The starting design is a 118-residue nanobody that sits against a largely helical patch of an arsenate reductase from Bacteroidota, touching it with all three CDR loops. Every structure and binding effect described here is a computer prediction rather than a measurement.

Target sequence: MTITVWHLSTCSTCSRILKELGLSDSNATLKDIKTDPVTKEELESMKANVGSYKALINGRSMQFRTMDKKARDLGEDEAKELLLSHYAFLKRPVIKIDDTYFVGNSKKIVAAAKSKLNHD

Starting nanobody: EVQLVESGGGLVQAGGSLRLSCAASGFTFIFYEMGWYRQAPGKQRVVVASIFIGEPPEYPDSVKGRFTISRDNAKNTVYLQMNSLKPEDTAVYYCAKLTYARGAEDHWGQGTQVTVSS

The two are predicted to dock like this:
């Protein structure tokens, strides 16, 4: 089982989820998206798995509130541009377990990731 | 095509002030963190200011309190107000469009010379 986590170390929600899933002190590869930025290739792999760049957008970011813009109104090219521009715009955590991605902090996604970790 | 054009450099006496401008085009300006960097002869290019929407500007201690970065998103322009200039501020100043995804391109202007005489 190969586990990679993209997170932000200053995000308390990320830290709580990693602790809940037992990934804080595991053999998982942890990448802080501020200090170890995502690559174009990683973003393309995430998009291919979840179906759209817009699905990866952190629509609750301070930047969106300041821009007076809604993530749901983005086109795919615009969403890709945002994700490449700054780590603030990527949903976190992003948890890859083998070939499956779990994106974001919803209870449903976290429960699905936990089930995958336990099923293997 | 991304273009960044700096202006406003020149010769100034120590204690003086200059305002640099950077005209940006070819990208969605408000999406990006913008920065000012400088390079003195024989030295590495270093950041002196950065600005990202929704966050306070950032400065190294060497210029904090003397330099102010700002942006005008309607004009796609970044500014650097430099006050209380010192001879050690002498450098070529570069505007930068910054990205935080590896494999995406950072972009730089041609630079503008700032020379501070004693």
């Amino acid at each position: 089982m190969t586990i990679t986590v993209w997170h932000l170390s200053t995000c308390s929600t990320c830290s709580r989820i990693l602790k809940e899933l037992g990934l804080s002190d595991s053999n998982a590869t942890l990448k802080d998206i501020k200090t170890d930025p995502v690559t174009k290739e990683e973003l393309e792999s995430m998009k291919a798995n979840v179906g759209s760049y817009k699905a990866l957008i952190n629509g609750r970011s301070m930047q969106f509130r300041t821009m007076d813009k809604k993530a749901r109104d983005l086109g795919e090219d615009e969403a890709k541009e945002l994700l490449l521009s700054h780590y603030a715009f990527l949903k976190r955590p992003v948890i890859k377990i083998d070939d499956t991605y779990f994106v974001g902090n919803s209870k449903k996604i976290v429960a699905a990731a936990k089930s995958k970790l336990n099923h293997d | 095509e991304v273009q960044l054009v700096e202006s406003g450099g020149g010769l100034v006496q120590a204690g003086g002030s200059l305002r640099l401008s950077c005209a940006a085009s070819g990208f969605t300006f408000i999406f990006y963190e913008m920065g000012w960097y400088r390079q003195a002869p024989g030295k590495q290019r270093v950041v002196v200011a950065s600005i990202f929407i929704g966050e306070p500007p950032e400065y190294p201690d060497s210029v904090k309190g003397r330099f102010t970065i700002s942006r005008d998103n309607a004009k796609n322009t970044v500014y650097l107000q430099m006050n209380s200039l010192k001879p050690e501020d002498t450098a070529v100043y570069y505007c930068a469009k910054l990205t935080y995804a590896r494999g995406a391109e950072d972009h730089w202007g041609q630079g503008t010379q700032v020379t501070v005489s004693s």

Residues are numbered sequentially along each chain, not by an antibody scheme. In CDR1, the binder's Phe31 lies among target residues Met67, Lys69, Glu78, Glu81 and Leu82. In CDR2, Phe52 and Ile53 gather around the target's Gln63. In CDR3, Tyr100 rests against the target's His86 and Tyr87, while Arg102 runs along the target from Pro37 to Lys40. Each step makes one substitution in the running best, which at first is this design.

## Step 1: Arginine at 53

What does p.Ile53Arg do in CDR2? Predicted binding is about the same, so isoleucine stays. Isoleucine touches the target's Gln63, Thr66 and Met67, and its backbone hydrogen-bonds to Gln63. Arginine lets go of Gln63 but still lies against the other two and adds hydrogen bonds to Thr66, plausibly an even trade.

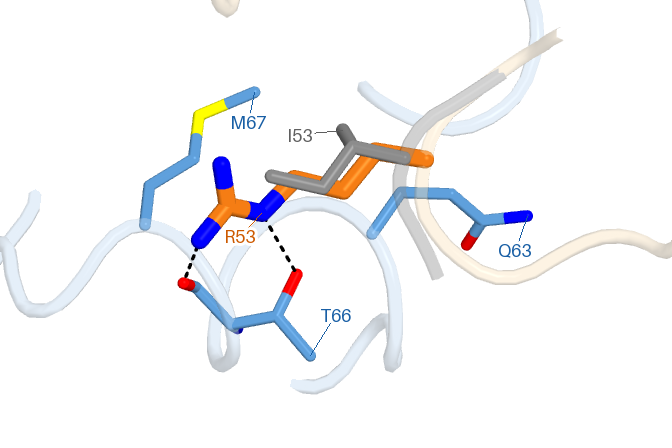
The p.Ile53Arg substitution, with the old side chain in gray, the new one in orange, and target residues Gln63, Thr66 and Met67 in blue. The close-ups each come from a single predicted structure, whose polar contacts are dashed; the text follows the consensus of the predictions, so the two can differ.

## Step 2: Alanine at 102

How does p.Arg102Ala fare in CDR3? It makes little predicted difference and is not kept. Alanine still touches the target's Pro37 and Thr39 and pairs its backbone with Val38, though the bond to Lys40 goes. Much of this contact seems not to need a long side chain.

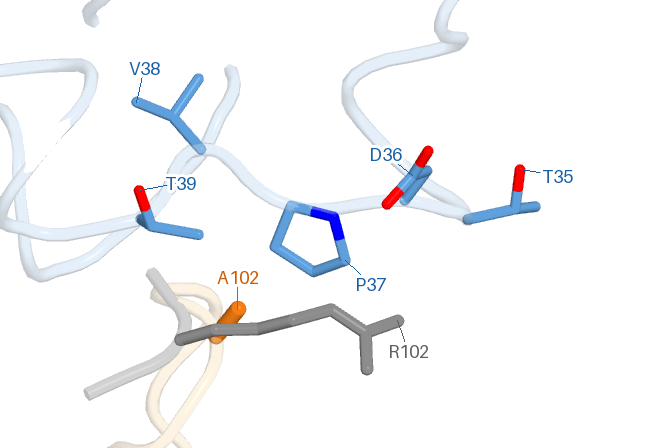
The p.Arg102Ala substitution beside target residues Thr35 through Thr39.

## Step 3: Threonine at 53

What about p.Ile53Thr? Predicted binding is weaker. Threonine is branched like isoleucine but smaller and polar, so it may cover the target's Met67 less well. That is a guess, because this variant cannot be placed reliably on the target.

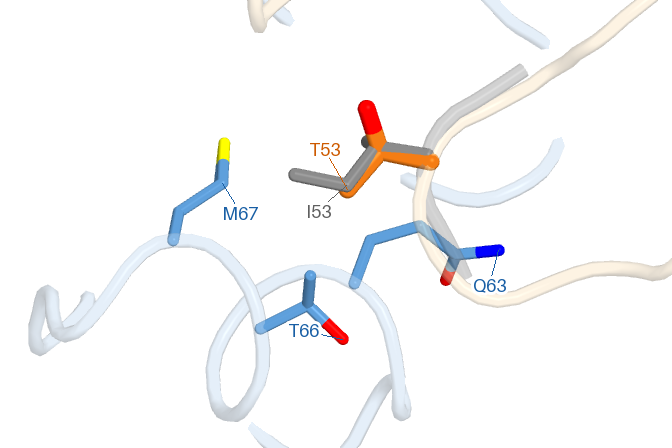
The p.Ile53Thr substitution with target residues Gln63, Thr66 and Met67.

## Step 4: Asparagine at 31

What happens when p.Phe31Asn puts a small amide in CDR1? The substitution is expected to hurt. Phenylalanine offers a broad nonpolar face to the target's Met67 and Leu82 and their charged neighbors. Asparagine probably cannot replace that surface, although its modelled position is too uncertain to show new contacts.

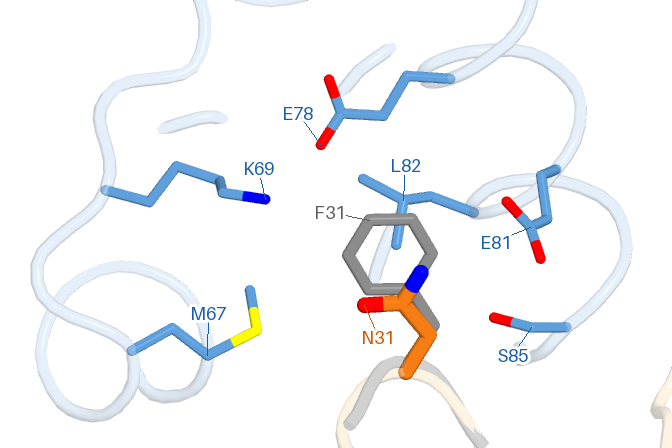
The p.Phe31Asn substitution among target residues Met67, Lys69, Glu78, Glu81, Leu82 and Ser85.

## Step 5: Lysine at 31

How does a positive charge, p.Phe31Lys, compare? Predicted binding is much weaker than for the running best. The target's Glu78 and Glu81 might look like salt bridge partners, but no trustworthy arrangement emerges. The likely lesson is that a site bordered by acids can still prefer a nonpolar ring.

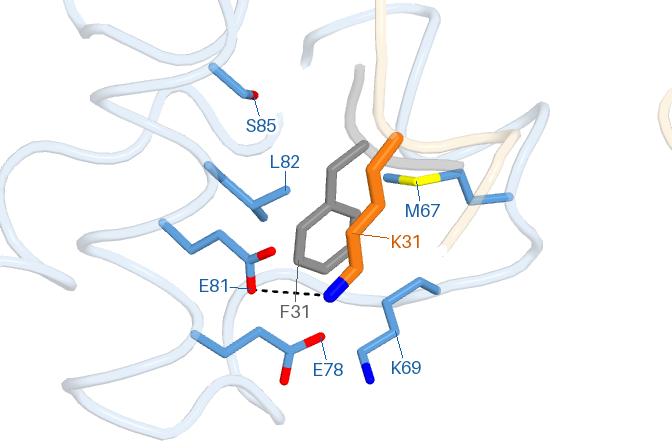
The p.Phe31Lys substitution among target residues Met67, Lys69, Glu78, Glu81, Leu82 and Ser85.

## Step 6: Tryptophan at 100

What comes of exchanging aromatics in CDR3 with p.Tyr100Trp? Predicted binding is much stronger, and this becomes the running best. Tyrosine touches the target's His86 and Tyr87 and pairs its backbone with Ser85. Tryptophan keeps all of that, reaches Ile33, Pro37, Val38 and Leu83, and gains hydrogen bonds to the backbones of Ile33 and Leu84. Its large ring system, with an NH to donate, seems well suited to these mostly nonpolar target residues.

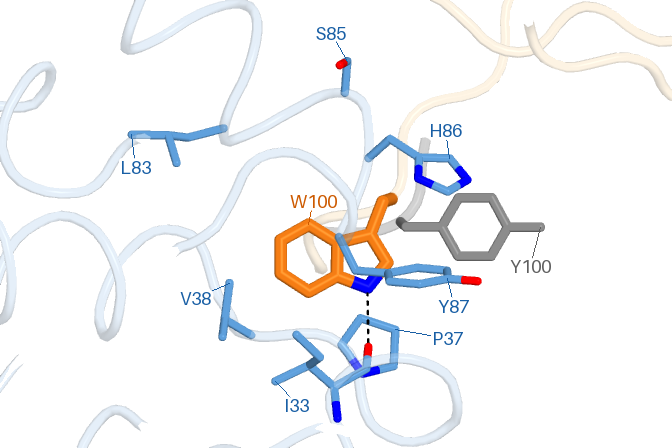
The p.Tyr100Trp substitution with target residues including Ile33, Pro37, Val38, Leu83, His86 and Tyr87.

## Step 7: Valine at 99

Next door, what is the effect of p.Thr99Val? It is expected to help, and it joins Trp100 in the running best. Both residues only graze the target's Leu84 and Ser85, so contacts do not explain the gain. Replacing a hydroxyl with a methyl may favor a useful shape of CDR3.

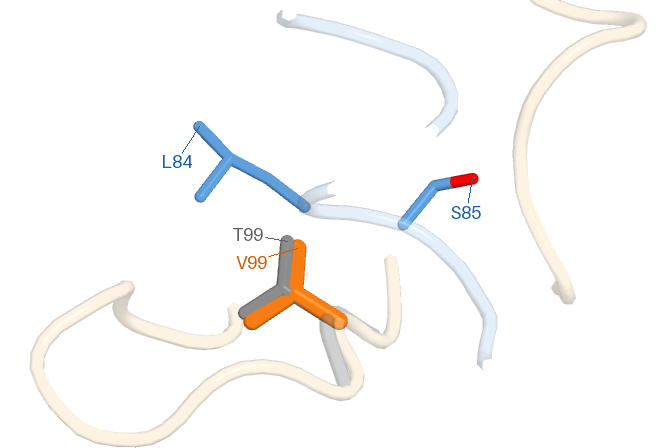
The p.Thr99Val substitution near target residues Leu84 and Ser85.

## Step 8: Histidine at 100

Where does p.Trp100His leave the design? Predicted binding is roughly unchanged, and tryptophan stays. Histidine holds on to the target's Ser85, His86 and Tyr87 but gives up the wider reach toward Ile33 and Pro37, and the binder's Phe31 loses touch with target Lys69. The contacts do not explain why this costs so little.

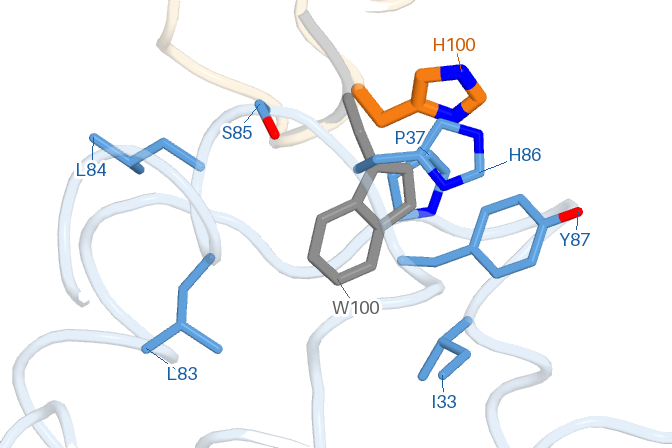
The p.Trp100His substitution with target residues Ile33, Pro37 and Leu83 through Tyr87.

## Step 9: Tyrosine at 100

With Val99 in place, what does the reversal p.Trp100Tyr do? It weakens predicted binding. This time tyrosine reaches most of the same target residues as tryptophan and hydrogen-bonds to the backbones of Ile33 and Val38. It misses Leu83, and the binder's Phe31 loses target Lys69, but histidine shares both losses, so they cannot alone account for the result.

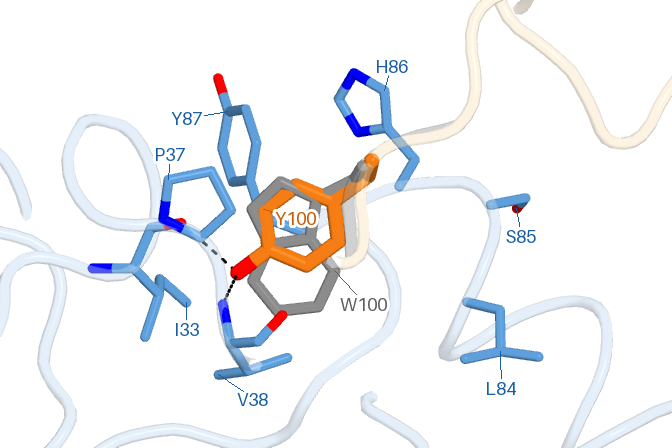
The p.Trp100Tyr substitution with target residues Ile33, Pro37, Val38 and Leu84 through Tyr87.

## Step 10: Methionine at 52

How does CDR2 respond to p.Phe52Met? Predicted binding is weaker. Phenylalanine sits against the target's Gln63, His86, Ala88 and Phe89. Methionine misses Ala88, and the binder's Ile53 parts from target Gln63, although its Thr28 gains hydrogen bonds to target Glu81. A flexible chain probably fits these aromatic neighbors less well than a flat ring.

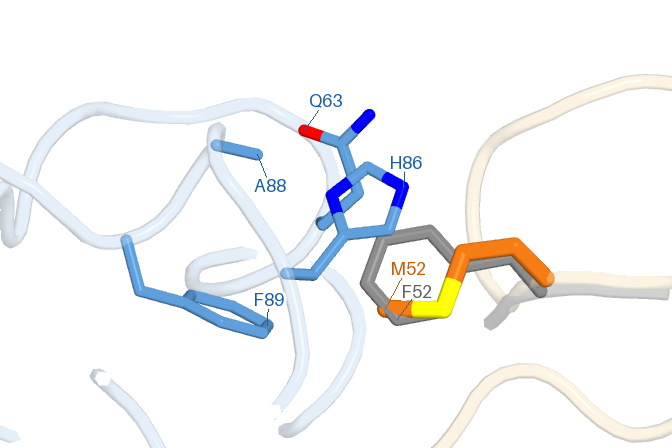
The p.Phe52Met substitution with target residues Gln63, His86, Ala88 and Phe89.

## Step 11: Isoleucine at 52

And a branched side chain, p.Phe52Ile? This one is expected to hurt a great deal. Of the ring's partners on the target, only His86 remains, and the backbone of the binder's Ile53 loses its bond to target Gln63. Being hydrophobic is apparently not enough here.

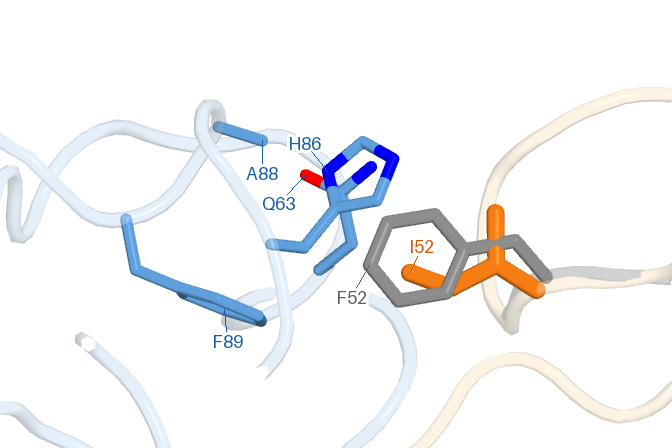
The p.Phe52Ile substitution with target residues Gln63, His86, Ala88 and Phe89.

## Step 12: Leucine at 52

What if the branch sits farther out, as in p.Phe52Leu? Predicted binding is again much weaker than with phenylalanine. Leucine touches the target's Gln63 and His86 but not Ala88 or Phe89. Both branched residues miss Phe89, while methionine keeps it and suffers less, which suggests that reaching this target ring matters.

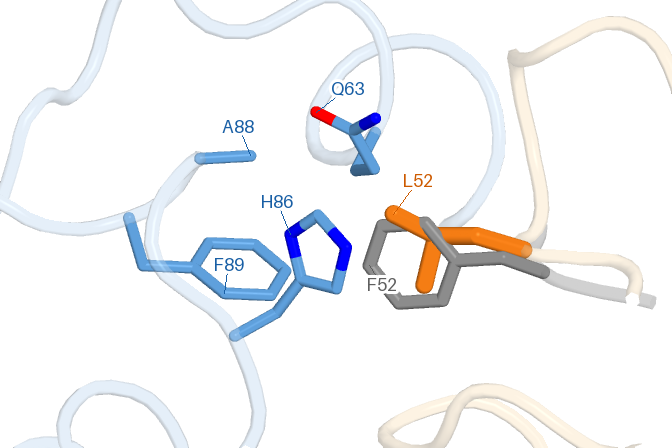
The p.Phe52Leu substitution with target residues Gln63, His86, Ala88 and Phe89.

## Step 13: Serine at 99

What follows from p.Val99Ser in CDR3? The substitution is expected to hurt. Serine, like valine, only brushes the target's Leu84 and Ser85, and the binder's Thr28 even gains hydrogen bonds to target Glu81. Since valine outdoes both serine and threonine, the loop itself may prefer a nonpolar residue here.

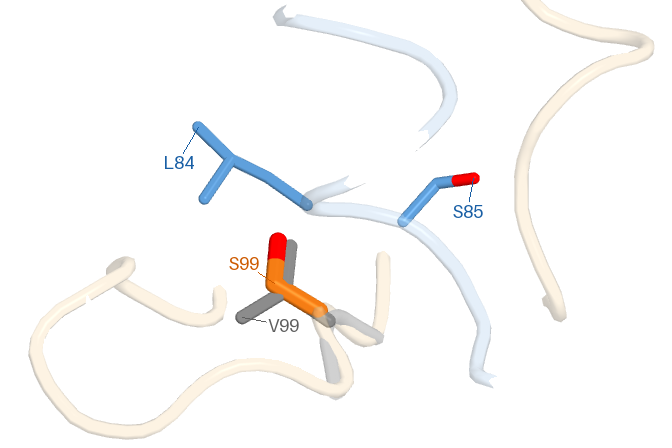
The p.Val99Ser substitution near target residues Leu84 and Ser85.

## Step 14: Valine at 30

What does p.Ile30Val do in CDR1? Predicted binding holds about level, and isoleucine is retained. Either side chain rests on the target's Met67, so the extra carbon of isoleucine appears to add little.

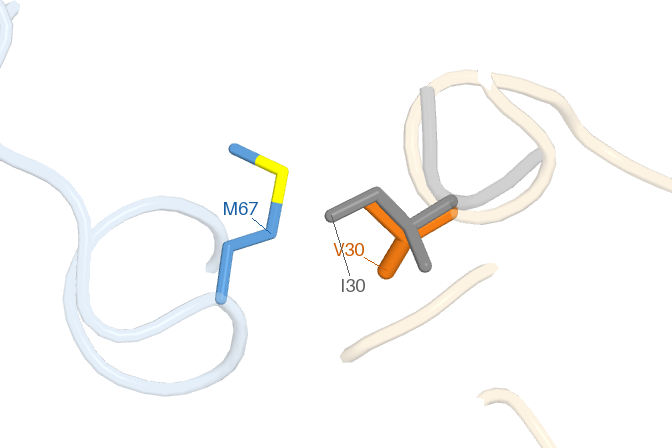
The p.Ile30Val substitution beside target residue Met67.

## Step 15: Phenylalanine at 100

How does a plain aromatic ring, p.Trp100Phe, perform? Predicted binding comes out weaker. Phenylalanine keeps the backbone pairing with the target's Leu84 and Ser85 and picks up Lys34, but loses Ile33, Val38 and Leu83. Elsewhere, the binder's Glu33 gains a hydrogen bond to target His86. Tryptophan and histidine share a ring NH that phenylalanine and tyrosine lack, which might matter, though histidine makes no modelled bond to the target with it.

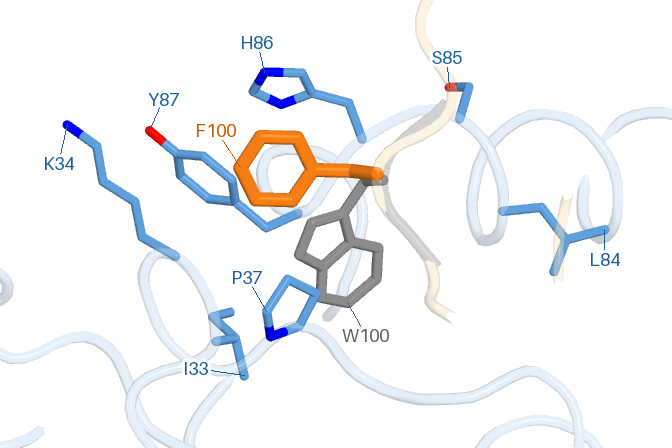
The p.Trp100Phe substitution with target residues Ile33, Lys34, Pro37 and Leu84 through Tyr87.

## Step 16: Proline at 53

What does p.Ile53Pro mean for CDR2? It is expected to hurt. Proline touches only Thr66 on the target, giving up Met67 and Gln63, including the backbone hydrogen bond. Its compact ring probably lacks the reach of isoleucine, and it also constrains the backbone.

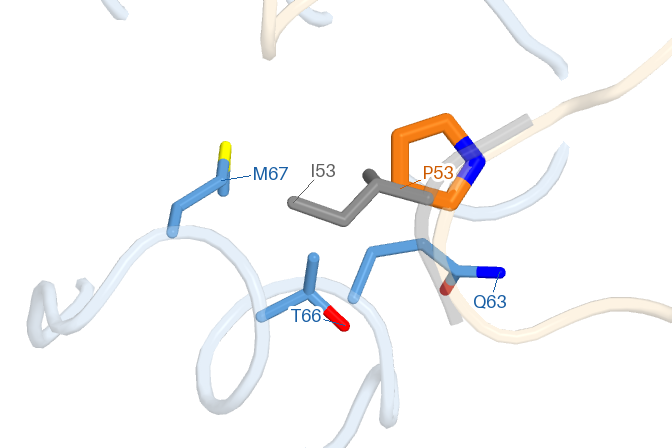
The p.Ile53Pro substitution with target residues Gln63, Thr66 and Met67.

## Step 17: Glutamine at 102

What happens when p.Arg102Gln removes a charge from CDR3? Predicted binding hardly moves, so arginine stays. In the running best, arginine forms a salt bridge with the target's Asp36. Glutamine loses it, but keeps the backbone pairing with Val38 and Lys40 and hydrogen-bonds to the backbone of Pro37. As with alanine, the charge looks dispensable.

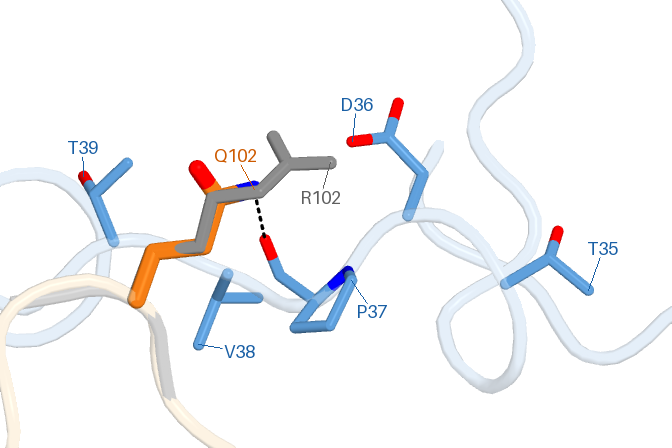
The p.Arg102Gln substitution beside target residues Thr35 through Thr39.

## Step 18: Threonine at 53, revisited

How does p.Ile53Thr behave alongside Val99 and Trp100? Once more, predicted binding is weaker. Threonine keeps the backbone bond to the target's Gln63 and touches Thr66, but no longer nestles against Gln63 or Met67. Isoleucine and arginine reach Met67 while threonine and proline do not, making that contact a plausible dividing line.

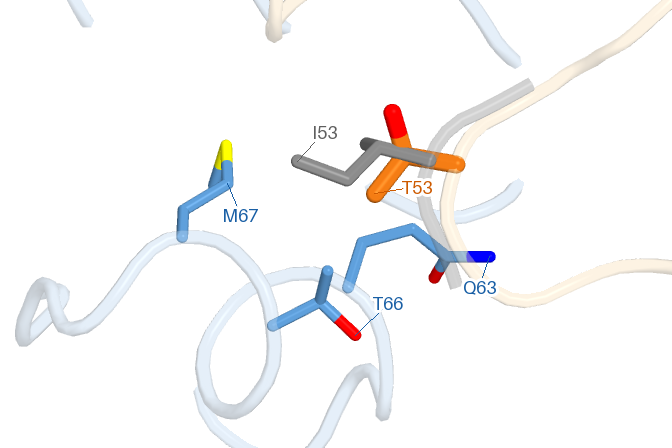
The p.Ile53Thr substitution with target residues Gln63, Thr66 and Met67.

## Step 19: Leucine at 31

What does the aliphatic p.Phe31Leu bring to CDR1? It is expected to hurt. Leucine keeps the target's Met67 and Leu82 and finds Gln63 and Phe89, but leaves Lys69, Glu78, Glu81 and the backbone bond to Ser85. Other contacts shift too: the binder's Ile53 loses target Met67, and its Glu55 no longer bonds to target Gln63. The ring may help seat the neighboring loop as well as its own.

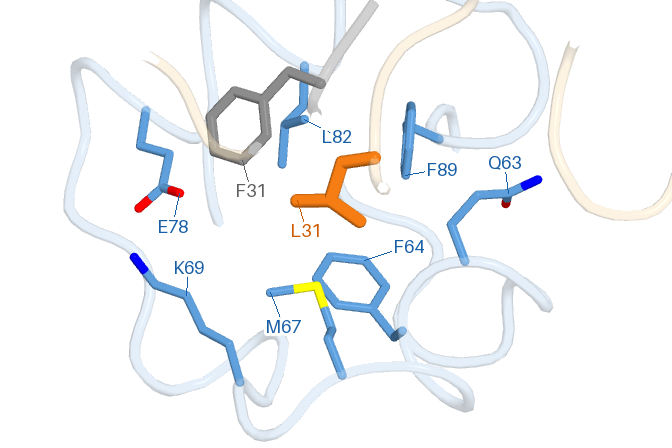
The p.Phe31Leu substitution with target residues including Gln63, Met67, Lys69, Glu78, Leu82 and Phe89.

## What this target wants

The best design overall carries p.Tyr100Trp and p.Thr99Val. Its predicted binding is much stronger than that of the starting design, and its interface is modelled with moderate confidence.

Final nanobody: EVQLVESGGGLVQAGGSLRLSCAASGFTFIFYEMGWYRQAPGKQRVVVASIFIGEPPEYPDSVKGRFTISRDNAKNTVYLQMNSLKPEDTAVYYCAKLVWARGAEDHWGQGTQVTVSS

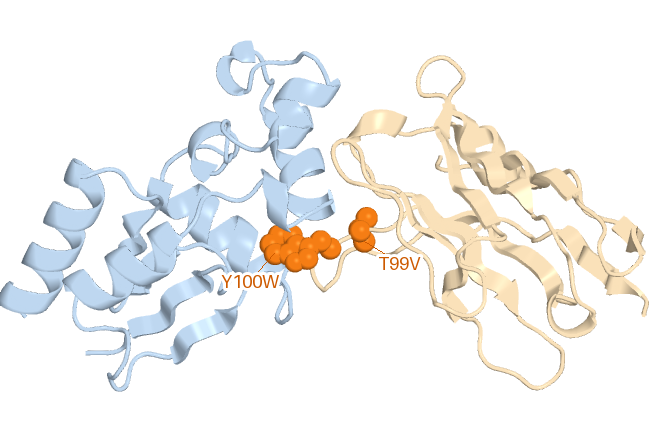
The whole final complex, with the target in pale blue, the binder in pale orange, and the side chains changed by p.Thr99Val and p.Tyr100Trp as orange spheres.

The predictions favor an aromatic anchor in each binder loop: Phe31 against the target's Met67 and Leu82, Phe52 against its His86, Ala88 and Phe89, and Trp100 spanning from its Ile33 and Pro37 to Tyr87. Histidine does about as well at 100, for reasons the contacts leave open. In support, binder position 53 does best with a side chain that reaches target Met67, such as isoleucine or arginine, and position 99 with nonpolar valine.

There is more freedom at binder position 30, which accepts valine, and at 102, where backbone pairing seems to matter more than charge. The predictions argue against replacing either phenylalanine anchor with an aliphatic residue, and against asparagine or lysine at 31, threonine or proline at 53, a small hydroxyl side chain at 99, and tyrosine or phenylalanine at 100.